# Fitting a helical minibinder to a bacterial nuclease

How can a small helical protein cover exposed hydrophobic side chains when charged ones lie right beside them? Nonpolar surface favors burial, whereas a charge shut away from water usually needs a partner. This site on a putative bacterial pre-16S rRNA nuclease presents both kinds of surface to a 69-residue minibinder.

Target sequence: MYRLKEERTLAIDFGSKRIGIAITDPLNMFAYPLTTLSNDSTFIEKFKKILTEYSVVRIIVGMPYKESGEESVTGKVVLEFVENLKKQVTLEIILADERYSSEIAKQRIIESVPSKKKRRDKSLLDKNAAAVILEDYLRSNCS

Starting binder sequence: PPMSPEEQRMRARILAAMDFVLRYAERDSDYSEEARRRVRSLVRAARRSRNLEELLRLYPELGDVFTAQ

Predicted starting complex, target first:
């Protein structure tokens, strides 16, 4: 009888208002959008519960190289977020290029989400952008 | 033909992973009922399979369901 111990990789799409989260499946073969958390004082405790619940061992944080014309976050603010996160967790944190993640996520939402109301949901966009970031990571490490 | 002990261990690992994804789709996700039905169908097909190659073909299809939300 085997006991499968699942070790997951999680990705973050950091934003000033909302933080999109995606995670790998237990076999680390694909990414799925998990949830979007508010970027407020409740974030860290909710995030820690996710880390424990899904046995996360590695965190990927998207790093913006260009600001959008919207409420995007500069790379400096992302680095401050990462520094604060390192004080709260001991897991490996890797920065990843997110230049195209939002555009790819928008396209996937258009193709996959049947409700027009849901397609306009910014929380859905944020967690799908995190999934794109994580997919890129998996592609770089997949044989 | 019976699976080797190593193949049985791999099958058990794949099925456990699929069950975990099913629990996510049922409880912790915003996915449609169509997506949930697709995950259930994939898990049922995997449980009926006696062929490790078929399981390895079925498992990646779960990823497609999540991009189709």
């Amino acid at each position: 009888m085997y006991r499968l111990k699942e070790e997951r990789t999680l990705a973050i799409d950091f934003g000033s208002k909302r933080i999109g989260i995606a995670i790998t499946d237990p076999l680390n073969m694909f990414a799925y959008p998990l949830t979007t958390l508010s970027n407020d004082s409740t974030f860290i405790e909710k995030f820690k519960k996710i880390l424990t619940e899904y046995s996360v061992v590695r965190i990927i944080v998207g790093m913006p190289y260009k600001e959008s014309g919207e409420e995007s976050v500069t790379g400096k603010v992302v680095l401050e977020f990462v520094e604060n996160l390192k004080k709260q967790v001991t897991l490996e944190i890797i920065l990843a290029d997110e230049r195209y993640s939002s555009e790819i996520a928008k396209q996937r939402i258009i193709e996959s989400v049947p409700s027009k109301k849901k397609r306009r949901d910014k929380s859905l966009l944020d967690k799908n952008a995190a999934a794109v970031i994580l997919e890129d990571y998996l592609r770089s490490n997949c044989s | 033909p019976p699976m080797s002990p190593e193949e049985q261990r791999m099958r058990a690992r794949i099925l456990a992973a699929m069950d975990f994804v099913l629990r996510y789709a049922e409880r912790d996700s915003d996915y449609s009922e169509e997506a949930r039905r697709r995950v259930r169908s994939l898990v049922r097909a995997a449980r009926r399979s006696r062929n490790l190659e078929e399981l390895l073909r079925l498992y990646p299809e779960l990823g497609d369901v999540f991009t189709a939300q």

All structures and changes in binding described here are computed from predicted interfaces, and none is measured.

At the start, the binder's first helix lies across target Tyr2, Leu4, Pro26 and Leu27, reaching Arg8, Tyr32 and Tyr54. Its third helix covers target Met29 and Phe30. Each variant is built on and compared with the incumbent, the best design so far.

## Around the target's Asp25–Phe30 loop

Binder Val21, on the first helix, only grazes target Asp25, Pro26 and Phe30. What does V21L do?

Computed binding goes up, and the variant becomes the incumbent. Leu21 rests against target Pro26, Phe30 and Tyr32, while binder Thr67 takes over a Phe30 contact from Leu62. The longer side chain probably fills nonpolar space that valine cannot reach.

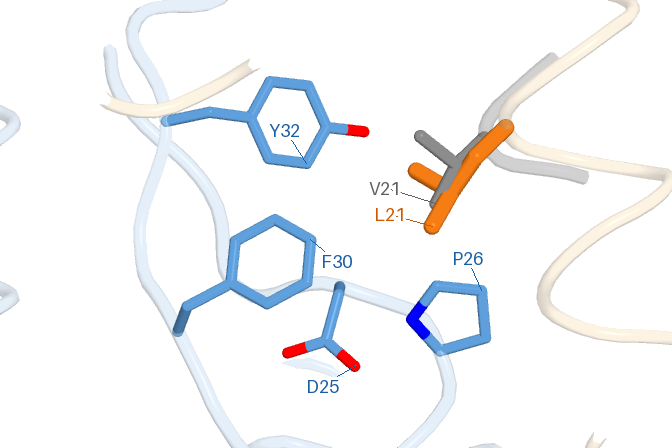
V21L beside target Asp25, Pro26, Phe30 and Tyr32, with the old side chain gray, the new one orange and target residues blue. Only one of the repeated predictions is pictured each time, with dashes for its possible hydrogen bonds; the discussion ignores those that don't recur across predictions.

Binder Arg13 contacts target Leu4 and pairs with Glu6. Binder Tyr59 hydrogen-bonds to target Asp25 and covers Leu27, Met29 and Phe30, while binder Ala68 has no steady partner. How does R13G/Y59N/A68K fare?

It scores far below the incumbent. No reliable pose emerges, so the new contacts are unknown. Shrinking two well-connected side chains is a plausible cause, though their effects cannot be separated.

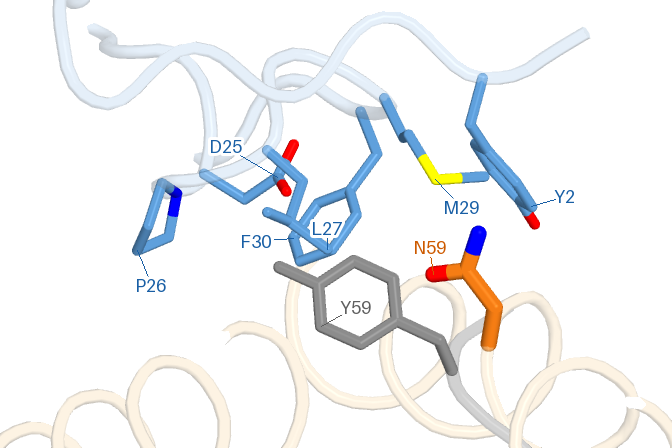
Y59N, overlaid on the earlier pose, near target Asp25, Leu27, Met29 and Phe30.

Binder Phe20 lies against target Pro26 and Tyr54. What happens when F20E introduces a charge?

The replacement is predicted to be tolerated, and the incumbent stays. Glu20 keeps the Pro26 contact and forms a salt bridge with target Arg8, which may offset the lost aromatic packing.

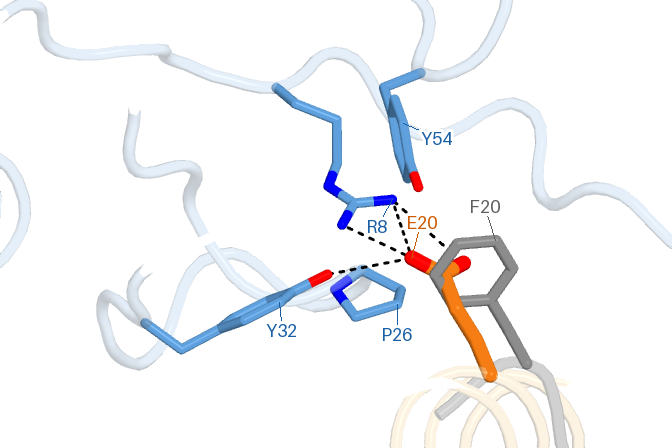
F20E among target Arg8, Pro26, Tyr32 and Tyr54.

On the third helix, binder Phe66 meets target Phe30 and Tyr32. Does the hydroxyl added by F66Y matter?

Computed binding is essentially unchanged, so Phe66 remains. Tyrosine meets the same partners, suggesting that the ring does the work in both cases.

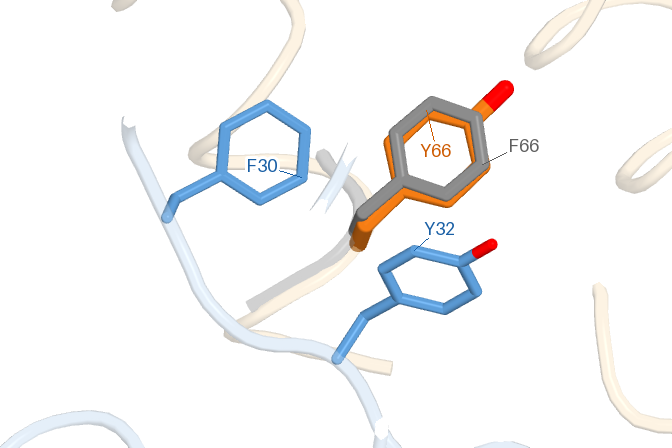
F66Y next to target Phe30 and Tyr32.

## Along the binder's first helix

Binder Arg13 engages target Leu4 and Glu6, whereas binder Arg27 and Tyr31 merely brush target Glu53 and Tyr32, respectively. What follows from R13F/R27Q/Y31W?

The variant is predicted to bind far more weakly and cannot be placed on the target with confidence. Losing the salt bridge or accommodating bulky rings could be responsible, but there are no contacts to settle the matter.

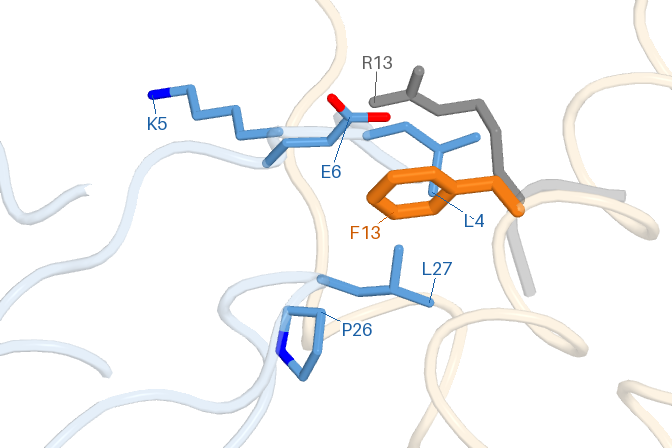
R13F, superimposed on the earlier pose, near target Leu4, Glu6 and Leu27.

How does F20Y affect the binder ring that sits against target Pro26 and Tyr54?

It scores about level with the incumbent and is not kept. Tyr20 holds on to Pro26 but leaves Tyr54, and its hydroxyl apparently finds no useful partner.

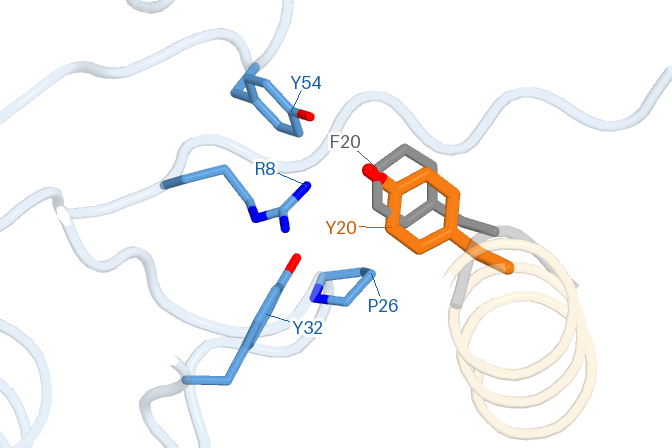
F20Y with target Arg8, Pro26, Tyr32 and Tyr54.

Binder Ile14 skims target Leu27, and binder Asp30 pairs with target Lys127. What if R13S/I14Y/D30E changes both, along with the arginine at target Leu4 and Glu6?

Computed binding goes down sharply, and the pose shifts. Tyr14 settles on Leu27, but Ser13 and Glu30 hardly reach the target. The added packing probably cannot make up for the lost salt bridges and Leu4 contact.

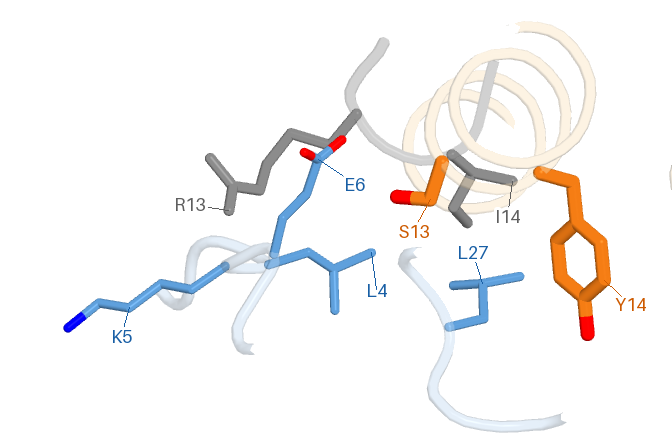
R13S and I14Y near target Leu4, Lys5, Glu6 and Leu27.

What does F20I do by exchanging the binder's ring at target Pro26 and Tyr54 for a branched aliphatic group?

This variant is predicted to bind more tightly and becomes the incumbent. Ile20 contacts target Glu6 and Pro26, and binder Ala12 gains target Tyr2, although binder Thr67 leaves Phe30. A compact hydrophobic side chain may let the helix seat better than either ring or glutamate does.

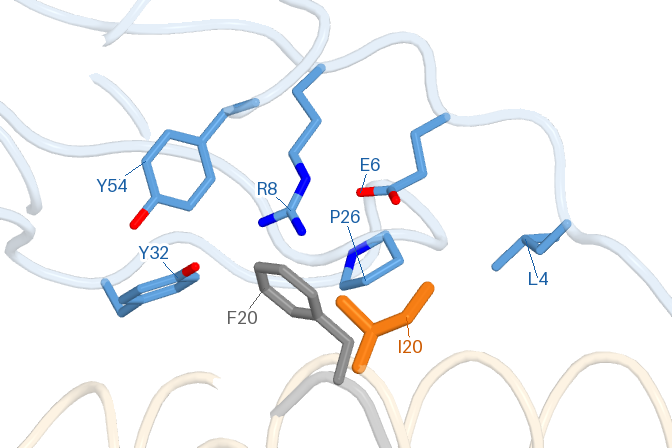
F20I amid target Leu4, Glu6, Arg8, Pro26 and Tyr54.

Binder Ala17 sits on target Pro26 and Leu27, binder Ile20 meets Glu6 and Pro26, and the binder's Gln69 backbone hydrogen-bonds to target Asn128. What is the effect of A17T/I20Y/Q69L?

The combination is predicted to be severely damaging. In a shifted pose, Thr17 keeps alanine's partners, Tyr20 retains only Pro26, and Leu69 meets target Pro33. Binder Leu21 loses Pro26, and the helix loses its packing on target Tyr2. Extra bulk around Pro26 may displace the helix, but no single replacement can be blamed.

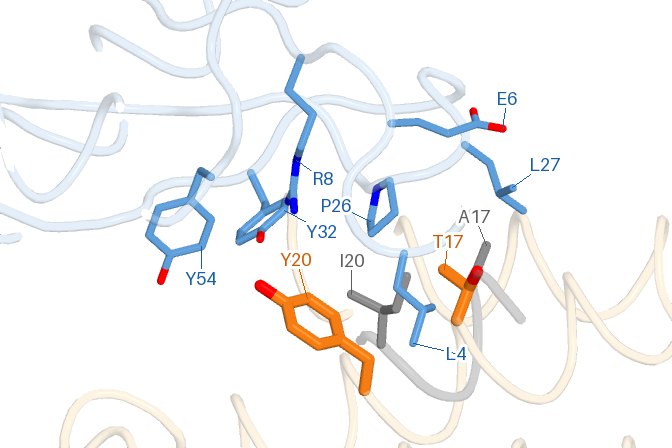
I20Y and A17T around target Glu6, Pro26, Leu27 and Tyr54.

## The target's Ala31–Pro33 strand and its surroundings

Binder Thr67 hydrogen-bonds to the backbone of target Ala31. What comes of lengthening it with T67Q?

Computed binding holds steady, and Thr67 stays. Gln67 preserves that bond, contacts target Tyr32 and bonds through its backbone to target Ser112. Meanwhile, binder Tyr24 trades packing on target Tyr32 and Leu34 for contacts with Glu53, so gains and losses may cancel.

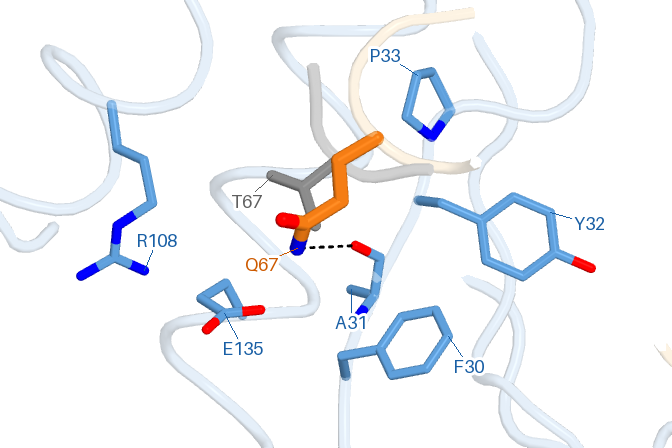
T67Q alongside target Phe30, Ala31, Tyr32 and Pro33.

In the incumbent, binder Arg13 lies on target Tyr2 and Leu27. Binder Tyr24 covers target Tyr32, Leu34 and Tyr54 and bonds to the Leu34 backbone, while the binder's Ala68 backbone bonds to target Ser112. How does R13L/Y24E/A68V compare?

It scores above the incumbent, and all three replacements carry forward. Leu13 rests on target Leu4, and Val68 on Ser112. Glu24 forms a salt bridge with target Arg8, hydrogen-bonds to Tyr32 and still contacts Tyr54. Binder Arg9 and Ala16 also gain packing on target Tyr2 and Leu4, respectively. Matching leucine to leucine and an acid to arginine seems favorable, but the credit belongs to the set.

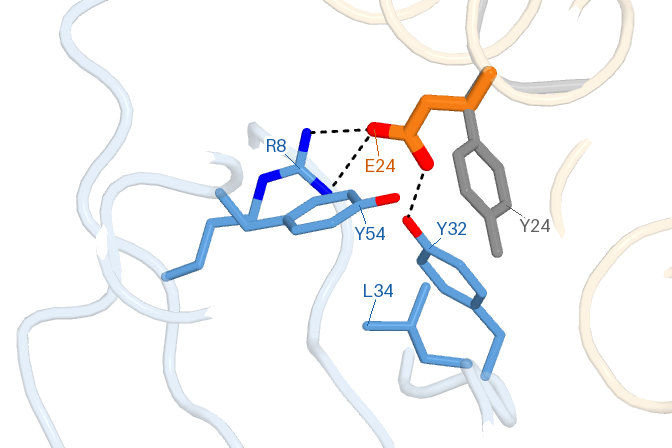
Y24E with target Arg8, Tyr32, Leu34 and Tyr54.

Binder Gln8 grazes target Tyr2, binder Gly63 grazes Phe30, and binder Thr67 now only skims the target strand and Asn128. What does Q8R/G63P/T67S bring?

Computed binding goes down. Pro63 presses on Phe30, the binder's new Arg8 finds no steady partner, and Ser67 makes only faint contact. Binder Asp30 loses its salt bridge to target Lys127, and binder Glu24 comes near the like charge of target Glu6. Either change could hurt, as could proline within a helix.

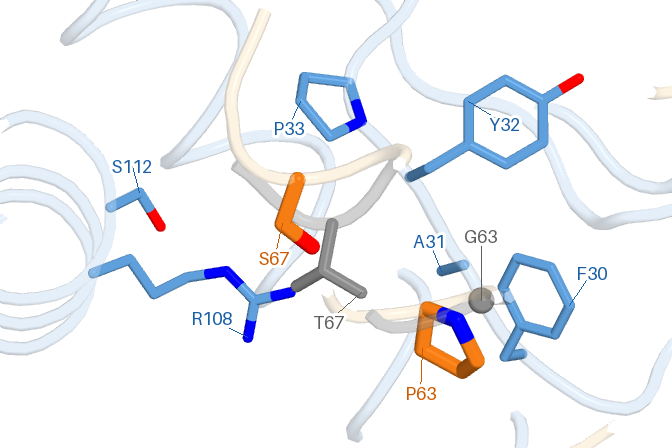
T67S and G63P near target Phe30, Ala31, Tyr32 and Pro33.

## The flanks of the binder's first and third helices

Binder Ile14 makes glancing contact with target Leu27. Does trimming it with I14V change anything?

The replacement is predicted to be tolerated, without displacing the incumbent. Valine touches Leu27 just as lightly, so the missing carbon probably contributes little.

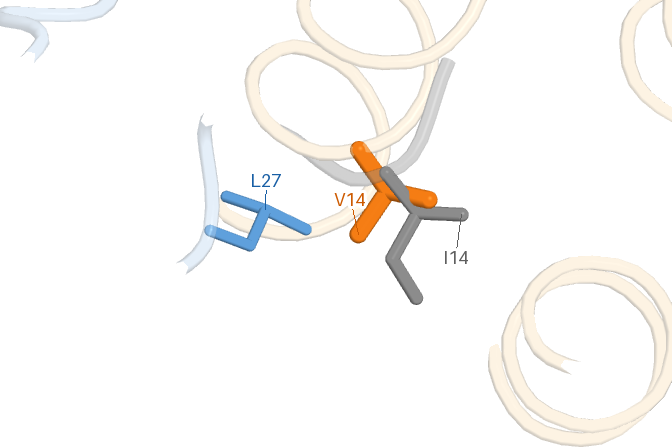
I14V beside target Leu27.

Binder Asp28 has no steady partner, while binder Gln8 and Thr67 sit loosely by target Tyr2 and the Ala31 strand. Where does Q8A/D28N/T67Q land?

It scores about even with the incumbent, which stays. Ala8 and Asn28 only brush target Tyr2 and Leu34, respectively. Gln67 bonds to the Ala31 backbone, but that bond may do little more than replace one to water.

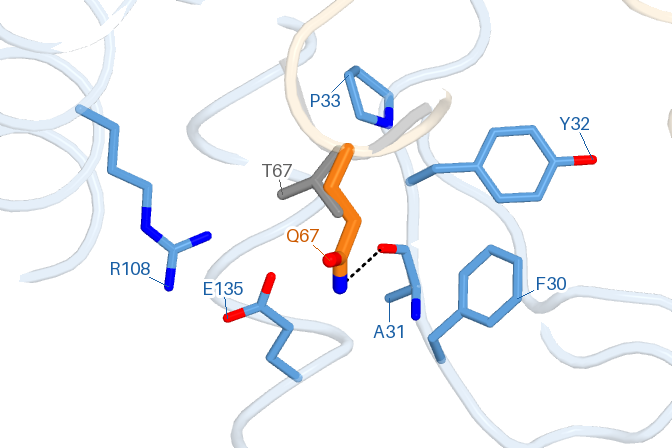
T67Q by target Ala31, Tyr32, Pro33 and Arg108.

Binder Phe66 now leans on target Tyr32. What happens when F66M substitutes a flexible chain?

Predicted binding is much the same, and Phe66 is retained. Met66 also leans on Tyr32, suggesting that aromaticity is dispensable here. New contacts elsewhere, including a salt bridge from binder Asp64 to target Arg108, bring no net gain.

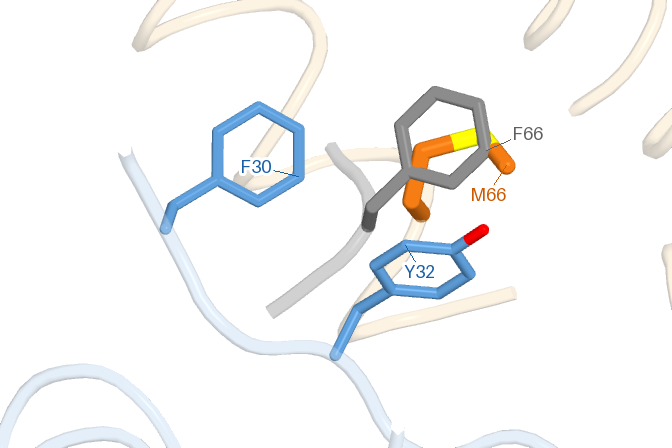
F66M with target Phe30 and Tyr32.

Binder Leu13 contacts target Leu4, while the binder's Asp28 and Glu53 have no lasting target contacts. How does L13K/D28N/E53R perform?

Computed binding hardly moves, leaving the incumbent in place. Lys13 lies against target Tyr2 and Leu4, Asn28 grazes target Leu34, and Arg53 remains free. Binder Ile20 gains Leu4 as binder Arg9 and Ala16 lose their packing. Lysine's hydrocarbon stem plausibly stands in for leucine.

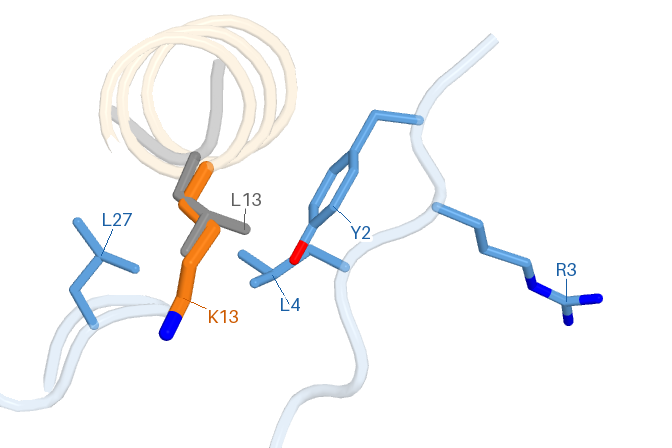
L13K among target Tyr2, Arg3, Leu4 and Leu27.

Binder Gly63, in the third helix, scarcely reaches target Phe30. What does G63P do alone?

It is predicted to be damaging, even though Pro63 makes fuller contact with Phe30. Proline lacks the amide hydrogen used in helical bonding, so backbone strain may outweigh the packing. This replacement could also account for the decline with Q8R/G63P/T67S.

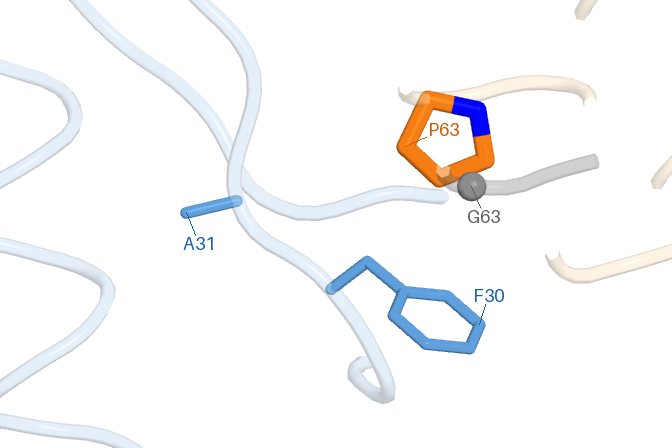
G63P next to target Phe30 and Ala31.

The binder's own Glu6, early in the first helix, makes no steady target contact. What results from E6S?

The variant scores on a par with the incumbent and is not adopted. Ser6 is equally unengaged, as expected for a position outside the interface.

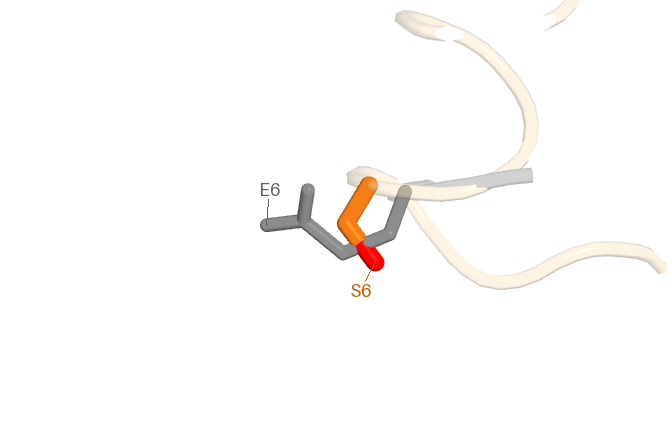
E6S on the binder, with no target residue near enough to draw.

## The center of the interface

Binder Ile20 meets target Glu6 and Pro26, binder Leu21 covers target Asp25, Pro26, Phe30 and Tyr32, and binder Gly63 skims Phe30. What does I20K/L21R/G63V do?

The variant is predicted to bind much more weakly. The pose shifts, with Lys20 pairing with target Glu53 and contacting Tyr54, Arg21 keeping only Tyr32, and Val63 meeting Phe30. Binder Arg9, Leu13 and Ala16 lose their hold on target Tyr2 and Leu4. Long, positively charged side chains probably suit the surface around Pro26 poorly, although valine's share is not isolated.

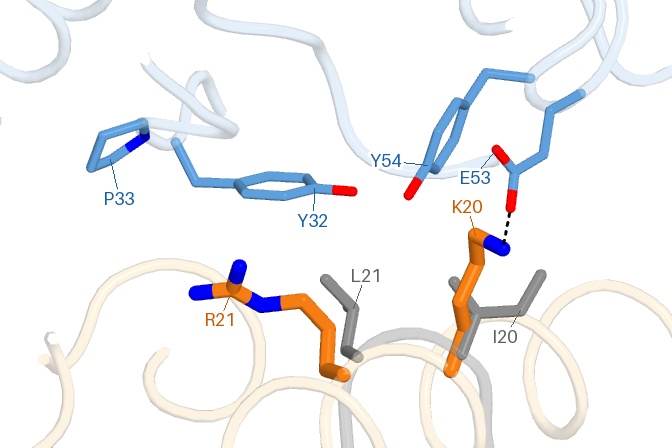
I20K and L21R near target Tyr32, Pro33, Glu53 and Tyr54, with the old binder overlaid on the variant's pose.

## What the target wants from a binder

The best design overall carries R13L/F20I/V21L/Y24E/A68V. Its interface is confidently modelled, and it is predicted to bind far more tightly than the starting design.

Final binder sequence: PPMSPEEQRMRALILAAMDILLREAERDSDYSEEARRRVRSLVRAARRSRNLEELLRLYPELGDVFTVQ

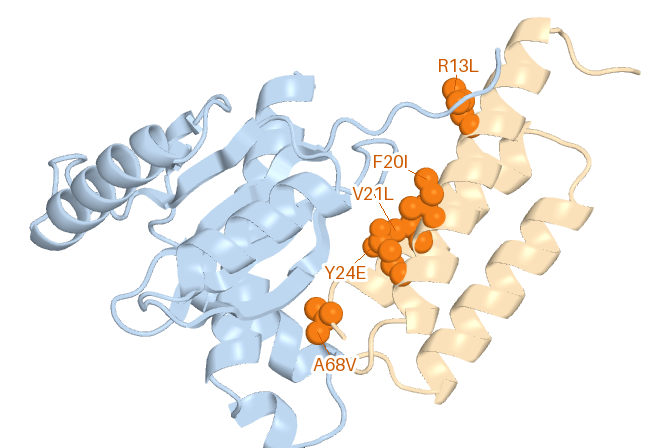
The final complex, with the target pale blue, the binder pale orange and side chains that differ from the start shown as orange spheres.

The predictions favor branched aliphatic side chains around target Pro26. Binder Ile20 and Leu21 have the clearest support, since each helps as a single replacement. Nearby, binder Ala16 and Ala17 fit against target Leu4 and the Pro26 loop. Binder position 13 appears to suit a side chain with aliphatic reach, such as leucine, lysine or arginine, though it is only ever changed in combination.

At the polar border, the favored design pairs binder Glu24 with target Arg8, binder Arg27 with target Glu53, and binder Asp30 with target Lys127. On the third helix, binder Tyr59 supplies both a hydrogen bond to target Asp25 and a ring over Leu27, Met29 and Phe30. Binder position 66 accepts phenylalanine, tyrosine or methionine against target Tyr32.

The predictions disfavor proline at binder position 63. With less certainty, because the evidence comes from combined replacements, they also argue against positive charges at 20 and 21, added bulk at 17 and 20 together, tiny or aromatic residues at 13, and shortening Tyr59. Extra polar contacts at the rim often leave computed binding unchanged, whereas every large drop comes with a shifted or uncertain pose.